# Fitting a helical minibinder to a plant cystatin

How does a binder cover a greasy patch ringed with charges? On this target, a cystatin domain-containing protein from Fagaceae, a helix exposes aromatic and aliphatic side chains among acidic and basic neighbors. A partner must bury the nonpolar surface without crowding it or stranding polar groups.

Target sequence: MKALNCFYLLSLLTLSLYATAMGGTGVFLDKGGWQPIRDVKDPFIQTLGWISVTQHNKRTGPPLSFVEVFKADIRKDKGTYYRVDLTAKDRLVSKKYQAIILELEEGLDLMSFTPLGR

Starting binder, 65 residues in three helices: QSSEEDRFKISQELFKEFQDAVSSGKNPKEAAEAFEQFAEALATRGGISKRRAKLLLKAFRKLLA

The predicted pose of the binder on its target:
């Protein structure tokens, strides 16, 4: 809000709404209920990944440095589930993880955080 | 020309600024203030809705508790 807000112009706000719709939810619900999120670079999705790693680190000690979310899926069922595939560094080694986050009206809950392949 | 790519680049700059602020801040109050500014910037730039910005802020505050 403070010093960072000087470059937030209304024109960028309208473009962000467009990009959110393009990376949006509800485009295709498939078998199993998971639908790919096309715009994984969406800052909400990236921040979900970062929060998931940070919560994992608090719970298990601090080995992981978040790098990026590279794939994400959404499922709407009593609330909204995000399934994000992310890269994080374990010391000097990049490894892949999958987090599932539940979005409710009152908050976000990290449901699981698991390694992807080895 | 992709405005999605420009918006993504700006959001990454905001994310980096947030991470730098947290790194330079040594206490939970400074970290919470940095995240508040980041979440507000995401909402005002239109990268995410105000509702989603509030959800991220609540999740971050829970991590600090």
């Amino acid at each position: 809000m403070k010093a960072l807000n000087c470059f937030y112009l209304l024109s960028l706000l309208t473009l962000s709404l467009y990009a959110t719709a393009m990376g949006g939810t509800g485009v295709f619900l498939d078998k199993g209920g998971w639908q790919p999120i096309r715009d994984v670079k969406d800052p909400f999705i990236q921040t979900l990944g970062w929060i998931s790693v940070t919560q994992h680190n608090k719970r298990t000690g601090p080995p992981l440095s978040f790098v990026e979310v590279f794939k994400a899926d959404i499922r709407k069922d009593k609330g909204t589930y995000y399934r994000v595939d992310l890269t994080a560094k374990d010391r000097l080694v990049s490894k892949k993880y999958q987090a599932i986050i539940l979005e409710l009206e009152e908050g976000l809950d990290l449901m699981s955080f698991t390694p992807l392949g080895r | 020309q992709s405005s999605e790519e420009d918006r993504f680049k700006i959001s990454q700059e905001l994310f980096k600024e947030f991470q730098d602020a947290v790194s330079s801040g040594k206490n939970p109050k400074e970290a919470a203030e940095a995240f508040e500014q980041f979440a507000e910037a995401l909402a005002t730039r239109g990268g995410i809705s105000k509702r989603r910005a509030k959800l991220l802020l609540k999740a971050f505050r829970k991590l600090l508790a």

All structures and binding effects here are computed, and no binder has been made or tested. Mutations always belong to the binder. Each design is compared with the reference, the best design so far, initially the starting binder.

## Design 1: Ala41Thr, Arg52Tyr, Ala65Leu

Problem: What follows from Ala41Thr in helix 2, Arg52Tyr in helix 3 and Ala65Leu at the tail?

Solution: Predicted affinity is far lower, with no reliable complex to inspect. In the reference, Arg52 lies against target Phe44 and hydrogen-bonds to target Tyr82. A rigid ring may fit poorly there, though the other mutations could contribute.

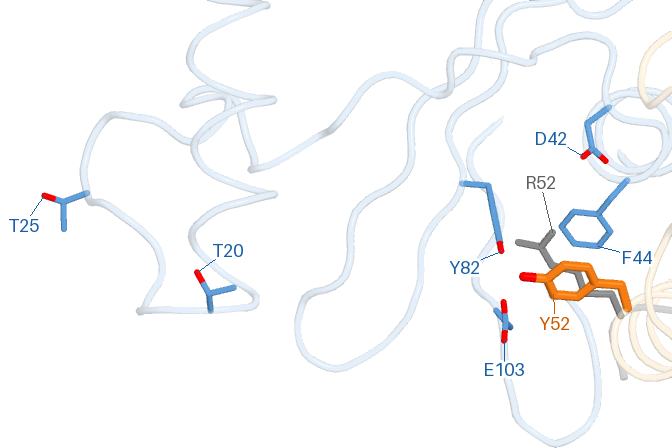
Arg52Tyr near target Phe44, Tyr82 and Glu103, with the old side chain gray, the new one orange and target residues blue. Throughout, dashed lines are the polar contacts of just the one model drawn; only those that persist from model to model count as bonds in the text.

## Design 2: Arg7Gln, Arg45Lys

Problem: Do Arg7Gln in helix 1 and Arg45Lys in helix 2 matter?

Solution: Computed binding hardly moves. Gln7 gives up the salt bridge to target Asp39, which therefore seems dispensable. Position 45 has no lasting target contact with either side chain.

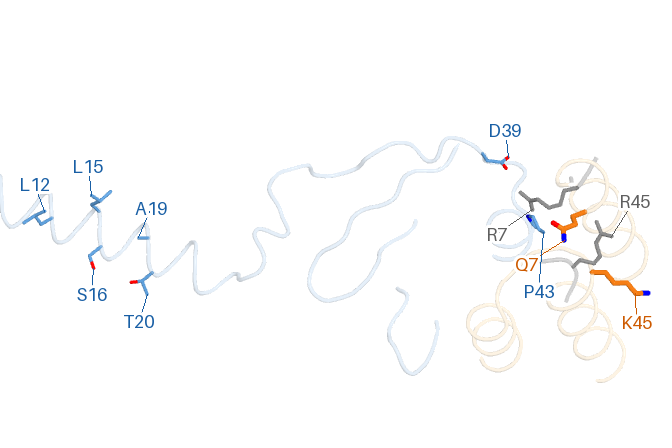
Arg7Gln and Arg45Lys, with target residues including Asp39 and Pro43.

## Design 3: Glu4Asn, Ala41Asn, Arg45Val

Problem: What about Glu4Asn in helix 1, with Ala41Asn and Arg45Val in helix 2?

Solution: Predicted affinity is about the same. None of the original residues holds the target, and of the new ones only Asn4 grazes it, at target Asp39 and Lys41.

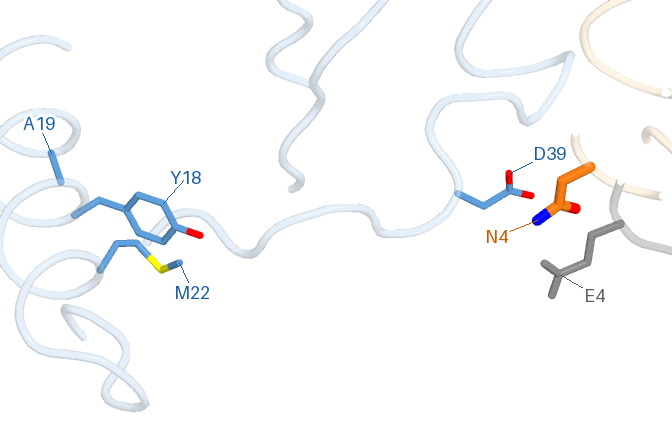
Glu4Asn, with target residues including Asp39.

## Design 4: Arg45Phe, Ile48Lys

Problem: How does the binder take Arg45Phe together with Ile48Lys, in the loop before helix 3?

Solution: The pair is predicted to impair binding. Ile48 covers target Pro43 and Phe44, whereas Lys48 leaves them and the binder repositions. Phe45 stays out of contact, so trading a nonpolar contact for a charge is the likelier cause.

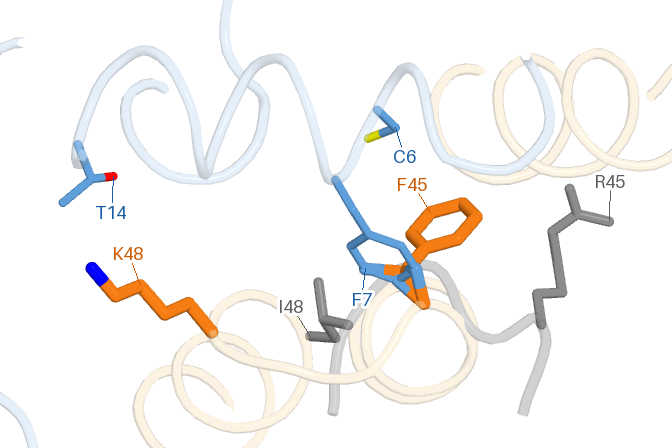
Ile48Lys and Arg45Phe with target Cys6, Phe7 and Thr14, the old binder laid onto the new pose.

## Design 5: Ala41Glu, Leu55Tyr

Problem: What happens with Ala41Glu and, in helix 3, Leu55Tyr?

Solution: Computed binding goes down. Leu55 nestles against target Glu103, Gly107 and Leu108, but Tyr55 misses the glycine. A flat ring may follow this turn less closely than leucine does. Glu41 stays off the target, though an indirect effect remains possible.

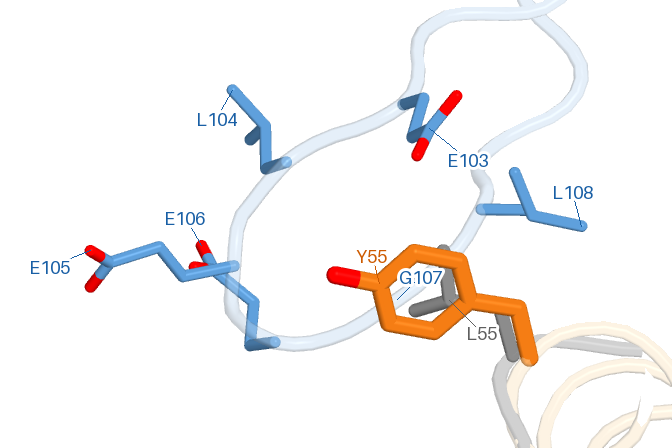
Leu55Tyr beside target Glu103 through Leu108.

## Design 6: Ala41Trp, Ile48Phe, Arg52Gln

Problem: Where do Ala41Trp, Ile48Phe and Arg52Gln lead?

Solution: Predicted affinity is lower. Phe48 still covers target Pro43 and Phe44, while Gln52 keeps target Phe44 but loses the hydrogen bond to target Tyr82. Trp41 makes no lasting contact. The binder shifts and some helix 1 contacts go, with no single mutation clearly responsible.

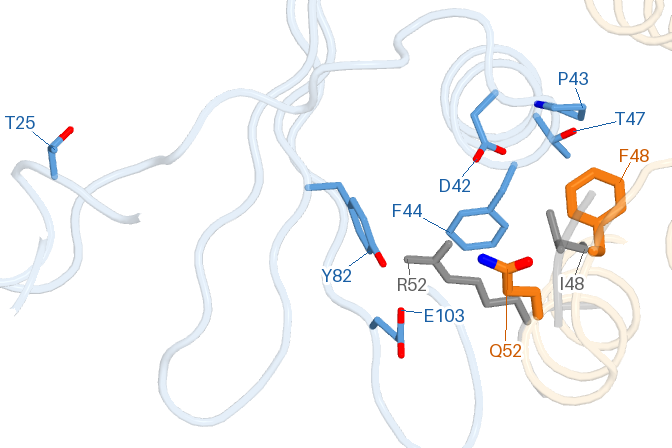
Ile48Phe and Arg52Gln near target Pro43, Phe44 and Tyr82.

## Design 7: Ser3Arg, Glu17Asn, Gln19Tyr

Problem: How does helix 1 respond to Ser3Arg, Glu17Asn and Gln19Tyr?

Solution: Computed binding is essentially unchanged. Positions 3 and 17 lie off the interface, and Tyr19 forfeits only Gln19's faint touch on target Trp50.

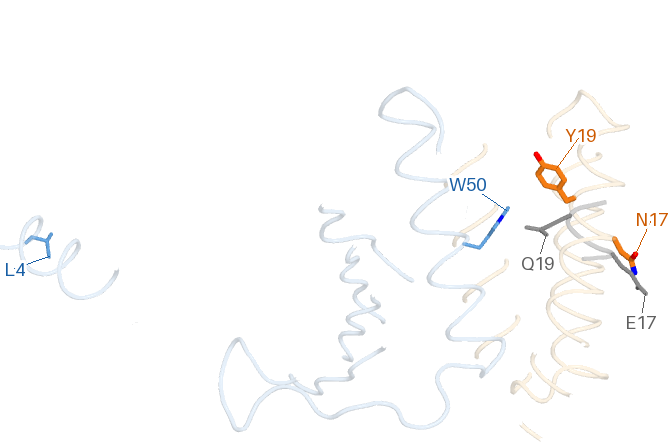
Gln19Tyr and Glu17Asn, with target Leu4 and Trp50.

## Design 8: Glu5Leu, Arg7Gly, Arg52Lys

Problem: What comes of combining Glu5Leu and Arg7Gly in helix 1 with Arg52Lys?

Solution: Predicted affinity holds roughly level. The binder resettles, losing Arg7's salt bridge and Glu5's slight contact with target Lys41. Lys52 stays against target Phe44 without bonding to target Tyr82. That bond thus looks optional, and a long, flexible, positive side chain may matter more.

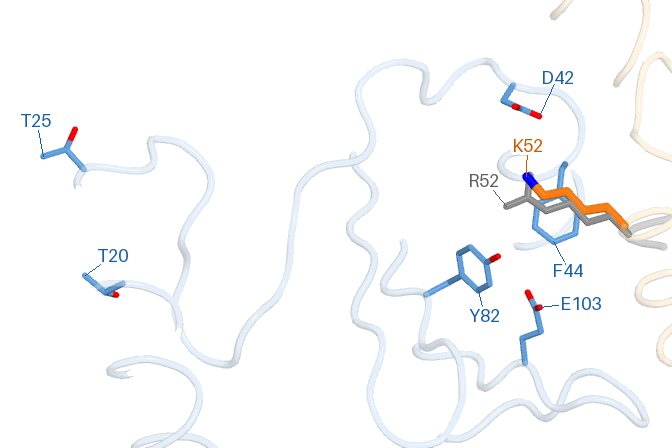
Arg52Lys near target Asp42, Phe44, Tyr82 and Glu103.

## Design 9: Leu14Asn, Arg52His, Leu56Val

Problem: What is the effect of Leu14Asn in helix 1 with Arg52His and Leu56Val in helix 3?

Solution: Computed binding falls steeply, and no trustworthy arrangement emerges. In the reference, Leu56 touches target Phe44, Thr47 and Ile51, while Leu14 is off the interface. Histidine lacks arginine's reach and dependable charge, and Asn14 could disturb the fold, but these effects cannot be separated.

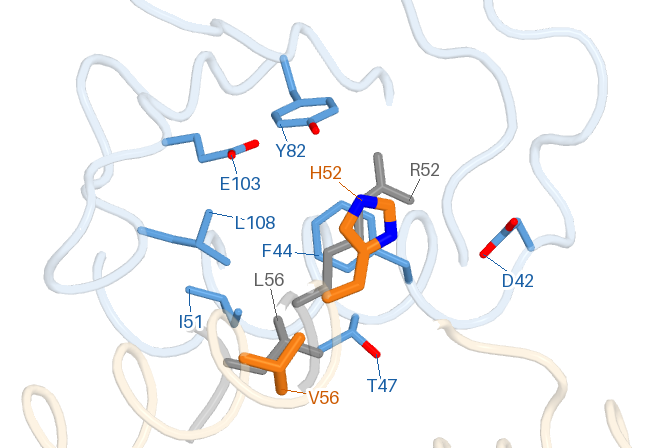
Leu56Val and Arg52His near target Phe44, Thr47, Ile51 and Tyr82.

## Design 10: Leu56Val, Phe60Leu

Problem: What if Leu56Val is paired with Phe60Leu, one helical turn along?

Solution: This is predicted to improve binding greatly, and the design becomes the reference. Val56 retains only target Thr47, while Leu60 keeps Phe60's contact with target Trp50 and adds target Ile51. The binder shifts, and Arg52 gains a salt bridge to target Glu103.

Smaller side chains plausibly let helix 3 seat better, though credit belongs to the pair. Evidently Val56 need not be harmful, which turns suspicion in design 9 toward its companions.

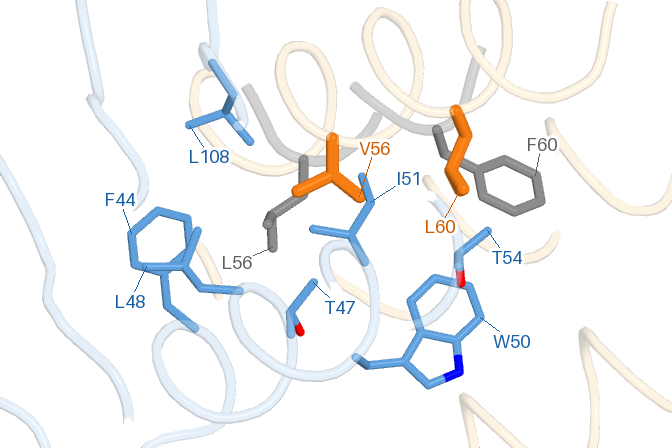
Leu56Val and Phe60Leu facing target Thr47, Trp50 and Ile51.

## Design 11: Phe15Leu, Ile48Leu, Leu60Ser

Problem: How do Phe15Leu in helix 1, Ile48Leu and Leu60Ser fare?

Solution: Predicted affinity is much lower. Phe15 spans target Gln46, Thr47, Trp50 and Phe66, but Leu15 reaches only the aromatics. Small, polar Ser60 loses target Ile51 and scarcely meets Trp50. Leu48 preserves isoleucine's contacts, so poorer burial around target Trp50 is the probable cause.

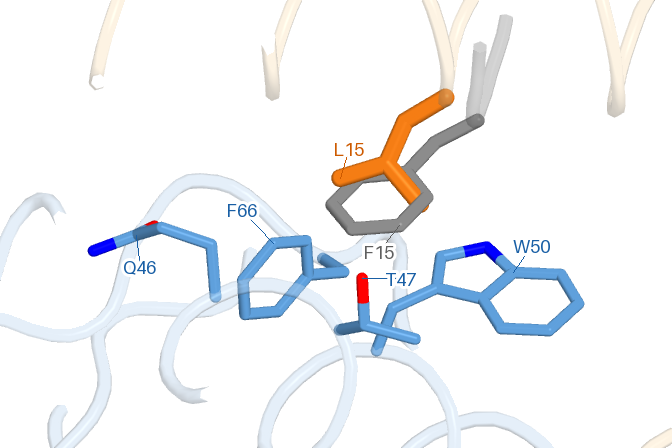
Phe15Leu beside target Gln46, Thr47, Trp50 and Phe66.

## Design 12: Arg52Trp, Leu55Arg

Problem: What do Arg52Trp and Leu55Arg do to helix 3?

Solution: Computed binding drops sharply, leaving no dependable model of the complex. The mutations remove the arginine that pairs with target Glu103 and the leucine lying along target Glu106, Gly107 and Leu108. Relocating the charge apparently cannot make up for a bulky ring at 52 and the missing leucine.

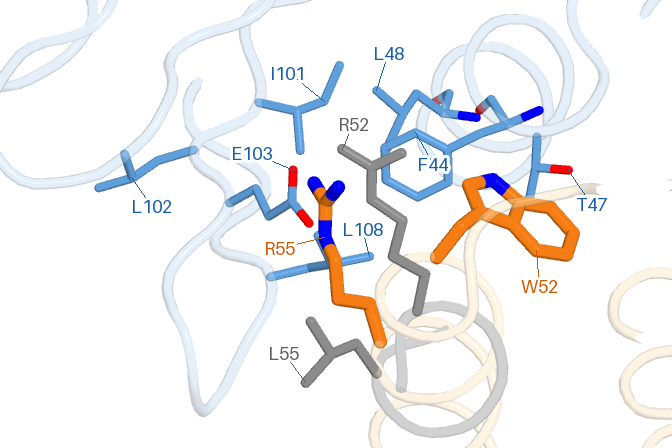
Leu55Arg and Arg52Trp with target Phe44, Glu103 and Leu108, the variant laid onto the earlier design's pose.

## Design 13: Ala59Thr, Leu63Ile, Leu64Tyr

Problem: What results from Ala59Thr, Leu63Ile and Leu64Tyr, toward the end of helix 3?

Solution: Predicted affinity is higher, and all three mutations join the reference. Ala59 only brushes target Ile51 and Leu108, whereas Thr59 rests against both and hydrogen-bonds to the Leu108 backbone. Threonine suits such a spot, offering both a methyl and a hydroxyl.

Ile63 keeps target Thr54 and Gln55, exchanging Leu110 for Ile51 and Lys58. Tyr64 firms up a marginal contact with target Thr54. Together these seem to outweigh the loss of Arg52's salt bridge.

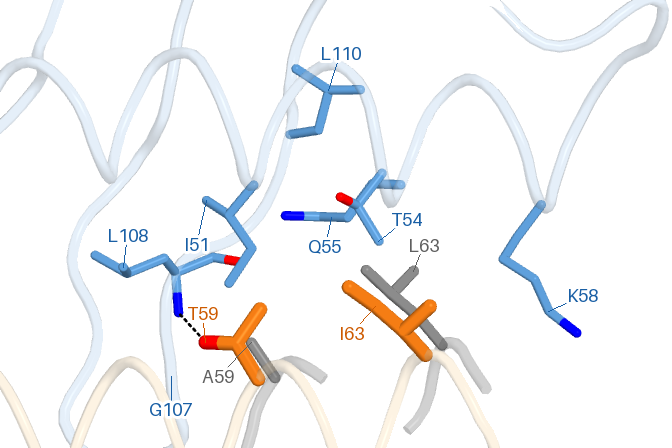
Leu63Ile and Ala59Thr among target Ile51, Thr54, Gln55, Lys58 and Leu108.

## Design 14: Ser3Glu, Phe18Leu

Problem: Do Ser3Glu and Phe18Leu in helix 1 make a difference?

Solution: Computed binding stays about where it is. Position 3 remains off the interface, and Leu18 takes over phenylalanine's contact with target Trp50, suggesting that no ring is needed here.

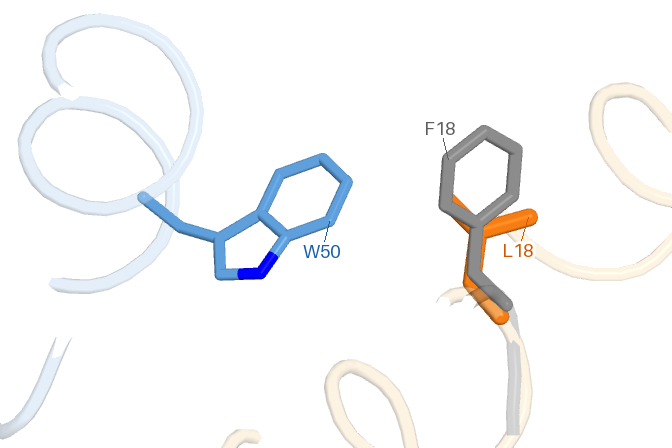
Phe18Leu beside target Trp50.

## Design 15: Phe8Tyr, Thr59Trp, Ile63Phe

Problem: What about Phe8Tyr in helix 1 with Thr59Trp and Ile63Phe?

Solution: The set is predicted to impair binding, despite new hydrogen bonds from Tyr8 to target Glu68 and Trp59 to target Gln55. Trp59 abandons target Leu108, backbone bond included, and Phe63 retains only target Gln55. The rings may be too large for the space that branched residues fill.

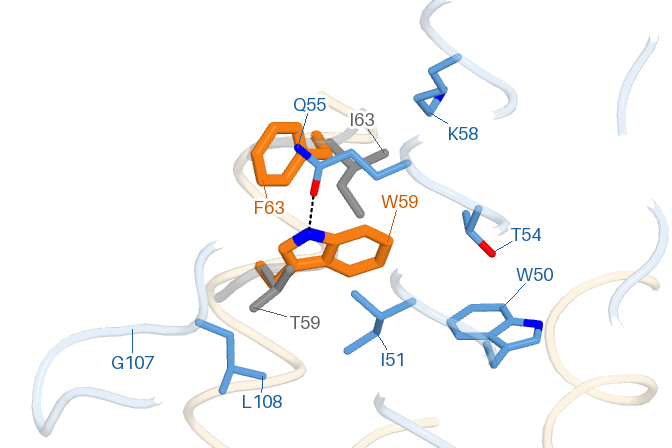
Thr59Trp and Ile63Phe near target Ile51, Thr54, Gln55 and Leu108.

## Design 16: Gln12Leu, Phe18Tyr

Problem: What changes with Gln12Leu and Phe18Tyr in helix 1?

Solution: Predicted affinity is similar. Leu12 cannot make glutamine's hydrogen bond to the backbone of target Val67, and Tyr18 leaves target Trp50. Binder Gln19 and Val22 now engage that tryptophan, perhaps compensating.

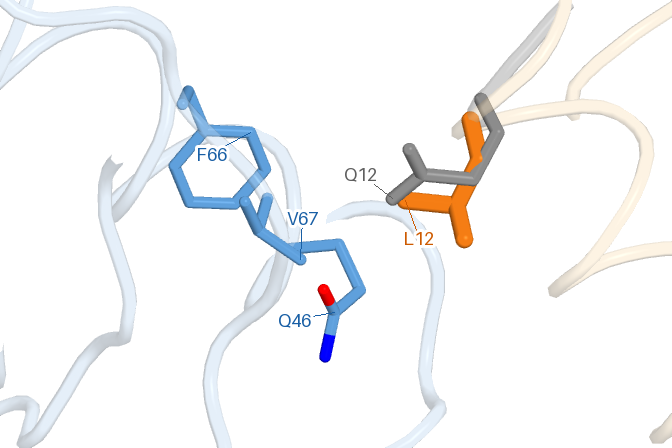
Gln12Leu near target Gln46, Phe66 and Val67.

## Design 17: Phe15Asn, Thr59Lys

Problem: How does the binder handle Phe15Asn with Thr59Lys?

Solution: Computed binding goes down. Asn15 keeps only target Trp50 from phenylalanine's broad footprint. Lys59 still meets target Ile51 and Leu108 and adds Leu110, but loses the backbone hydrogen bond. Either loss could be responsible.

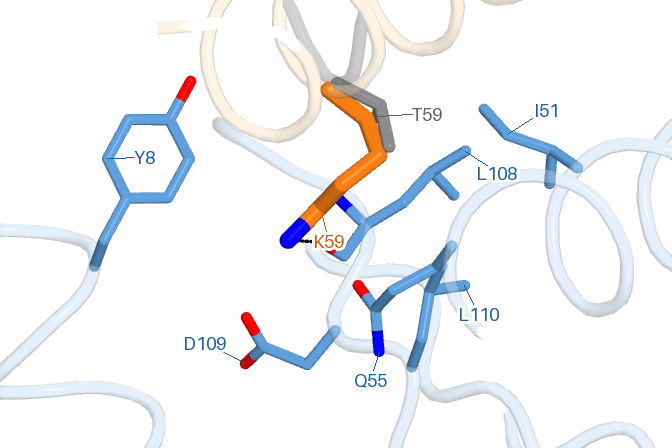
Thr59Lys near target Ile51, Leu108 and Leu110, the old binder laid onto the new pose.

## Design 18: Phe18Trp, Gly46Val, Thr59Phe

Problem: What follows from Phe18Trp and Thr59Phe with Gly46Val in helix 2?

Solution: Predicted affinity is lower. Trp18 only skims target Trp50, while Val46 meets target Pro43 more fully than glycine does. Phe59 spreads onto target Gln55, Asp109 and Leu110 but has no hydroxyl for the Leu108 backbone. Every replacement of Thr59 loses this bond, which suggests it matters, although none is tried alone.

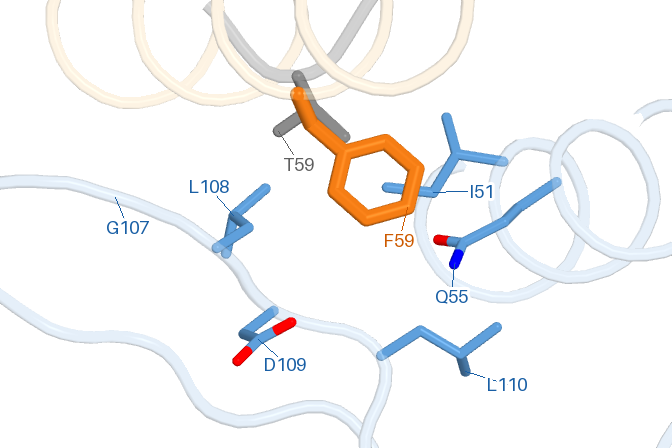
Thr59Phe near target Ile51, Gln55 and Leu108 through Leu110.

## What this target wants from a binder

The best overall is design 13, carrying Leu56Val, Ala59Thr, Phe60Leu, Leu63Ile and Leu64Tyr. Its predicted affinity is far higher than the starting binder's, and its interface is modelled with confidence.

Final sequence: QSSEEDRFKISQELFKEFQDAVSSGKNPKEAAEAFEQFAEALATRGGISKRRAKLVLKTLRKIYA

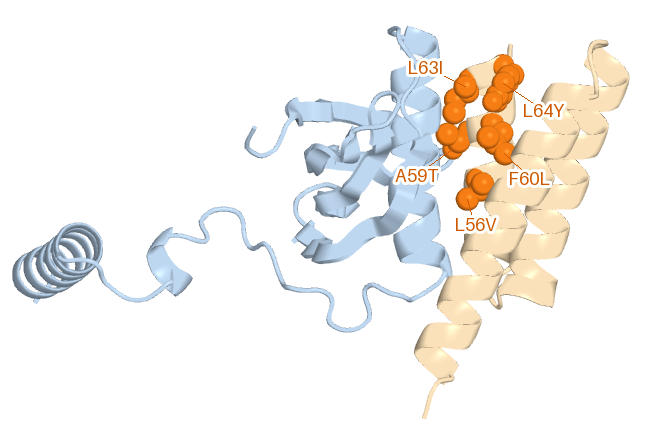
The final complex, with the target pale blue, the binder pale orange and side chains that differ from the start as orange spheres.

The predictions favor compact aliphatic residues along the target helix: binder Val56, Leu60 and Ile63 against target Thr47, Trp50, Ile51 and Thr54, with Tyr64 at the end. At binder position 59 they favor threonine, which joins nonpolar contact to a hydrogen bond with the target's Leu108 backbone.

Around this core, they favor keeping binder Phe15 across target Trp50 and Phe66, a nonpolar residue at 48 over target Pro43 and Phe44, and leucine at 55 beside target Leu108. Position 52 appears to want a long, positive side chain. Binder Arg7's salt bridges and the residue at 18 seem more negotiable.

The changes to avoid, each judged in combination with others, are rings at binder positions 52, 55, 59 and 63, charge at 48, 55 or 59, and small polar residues at 15 or 60.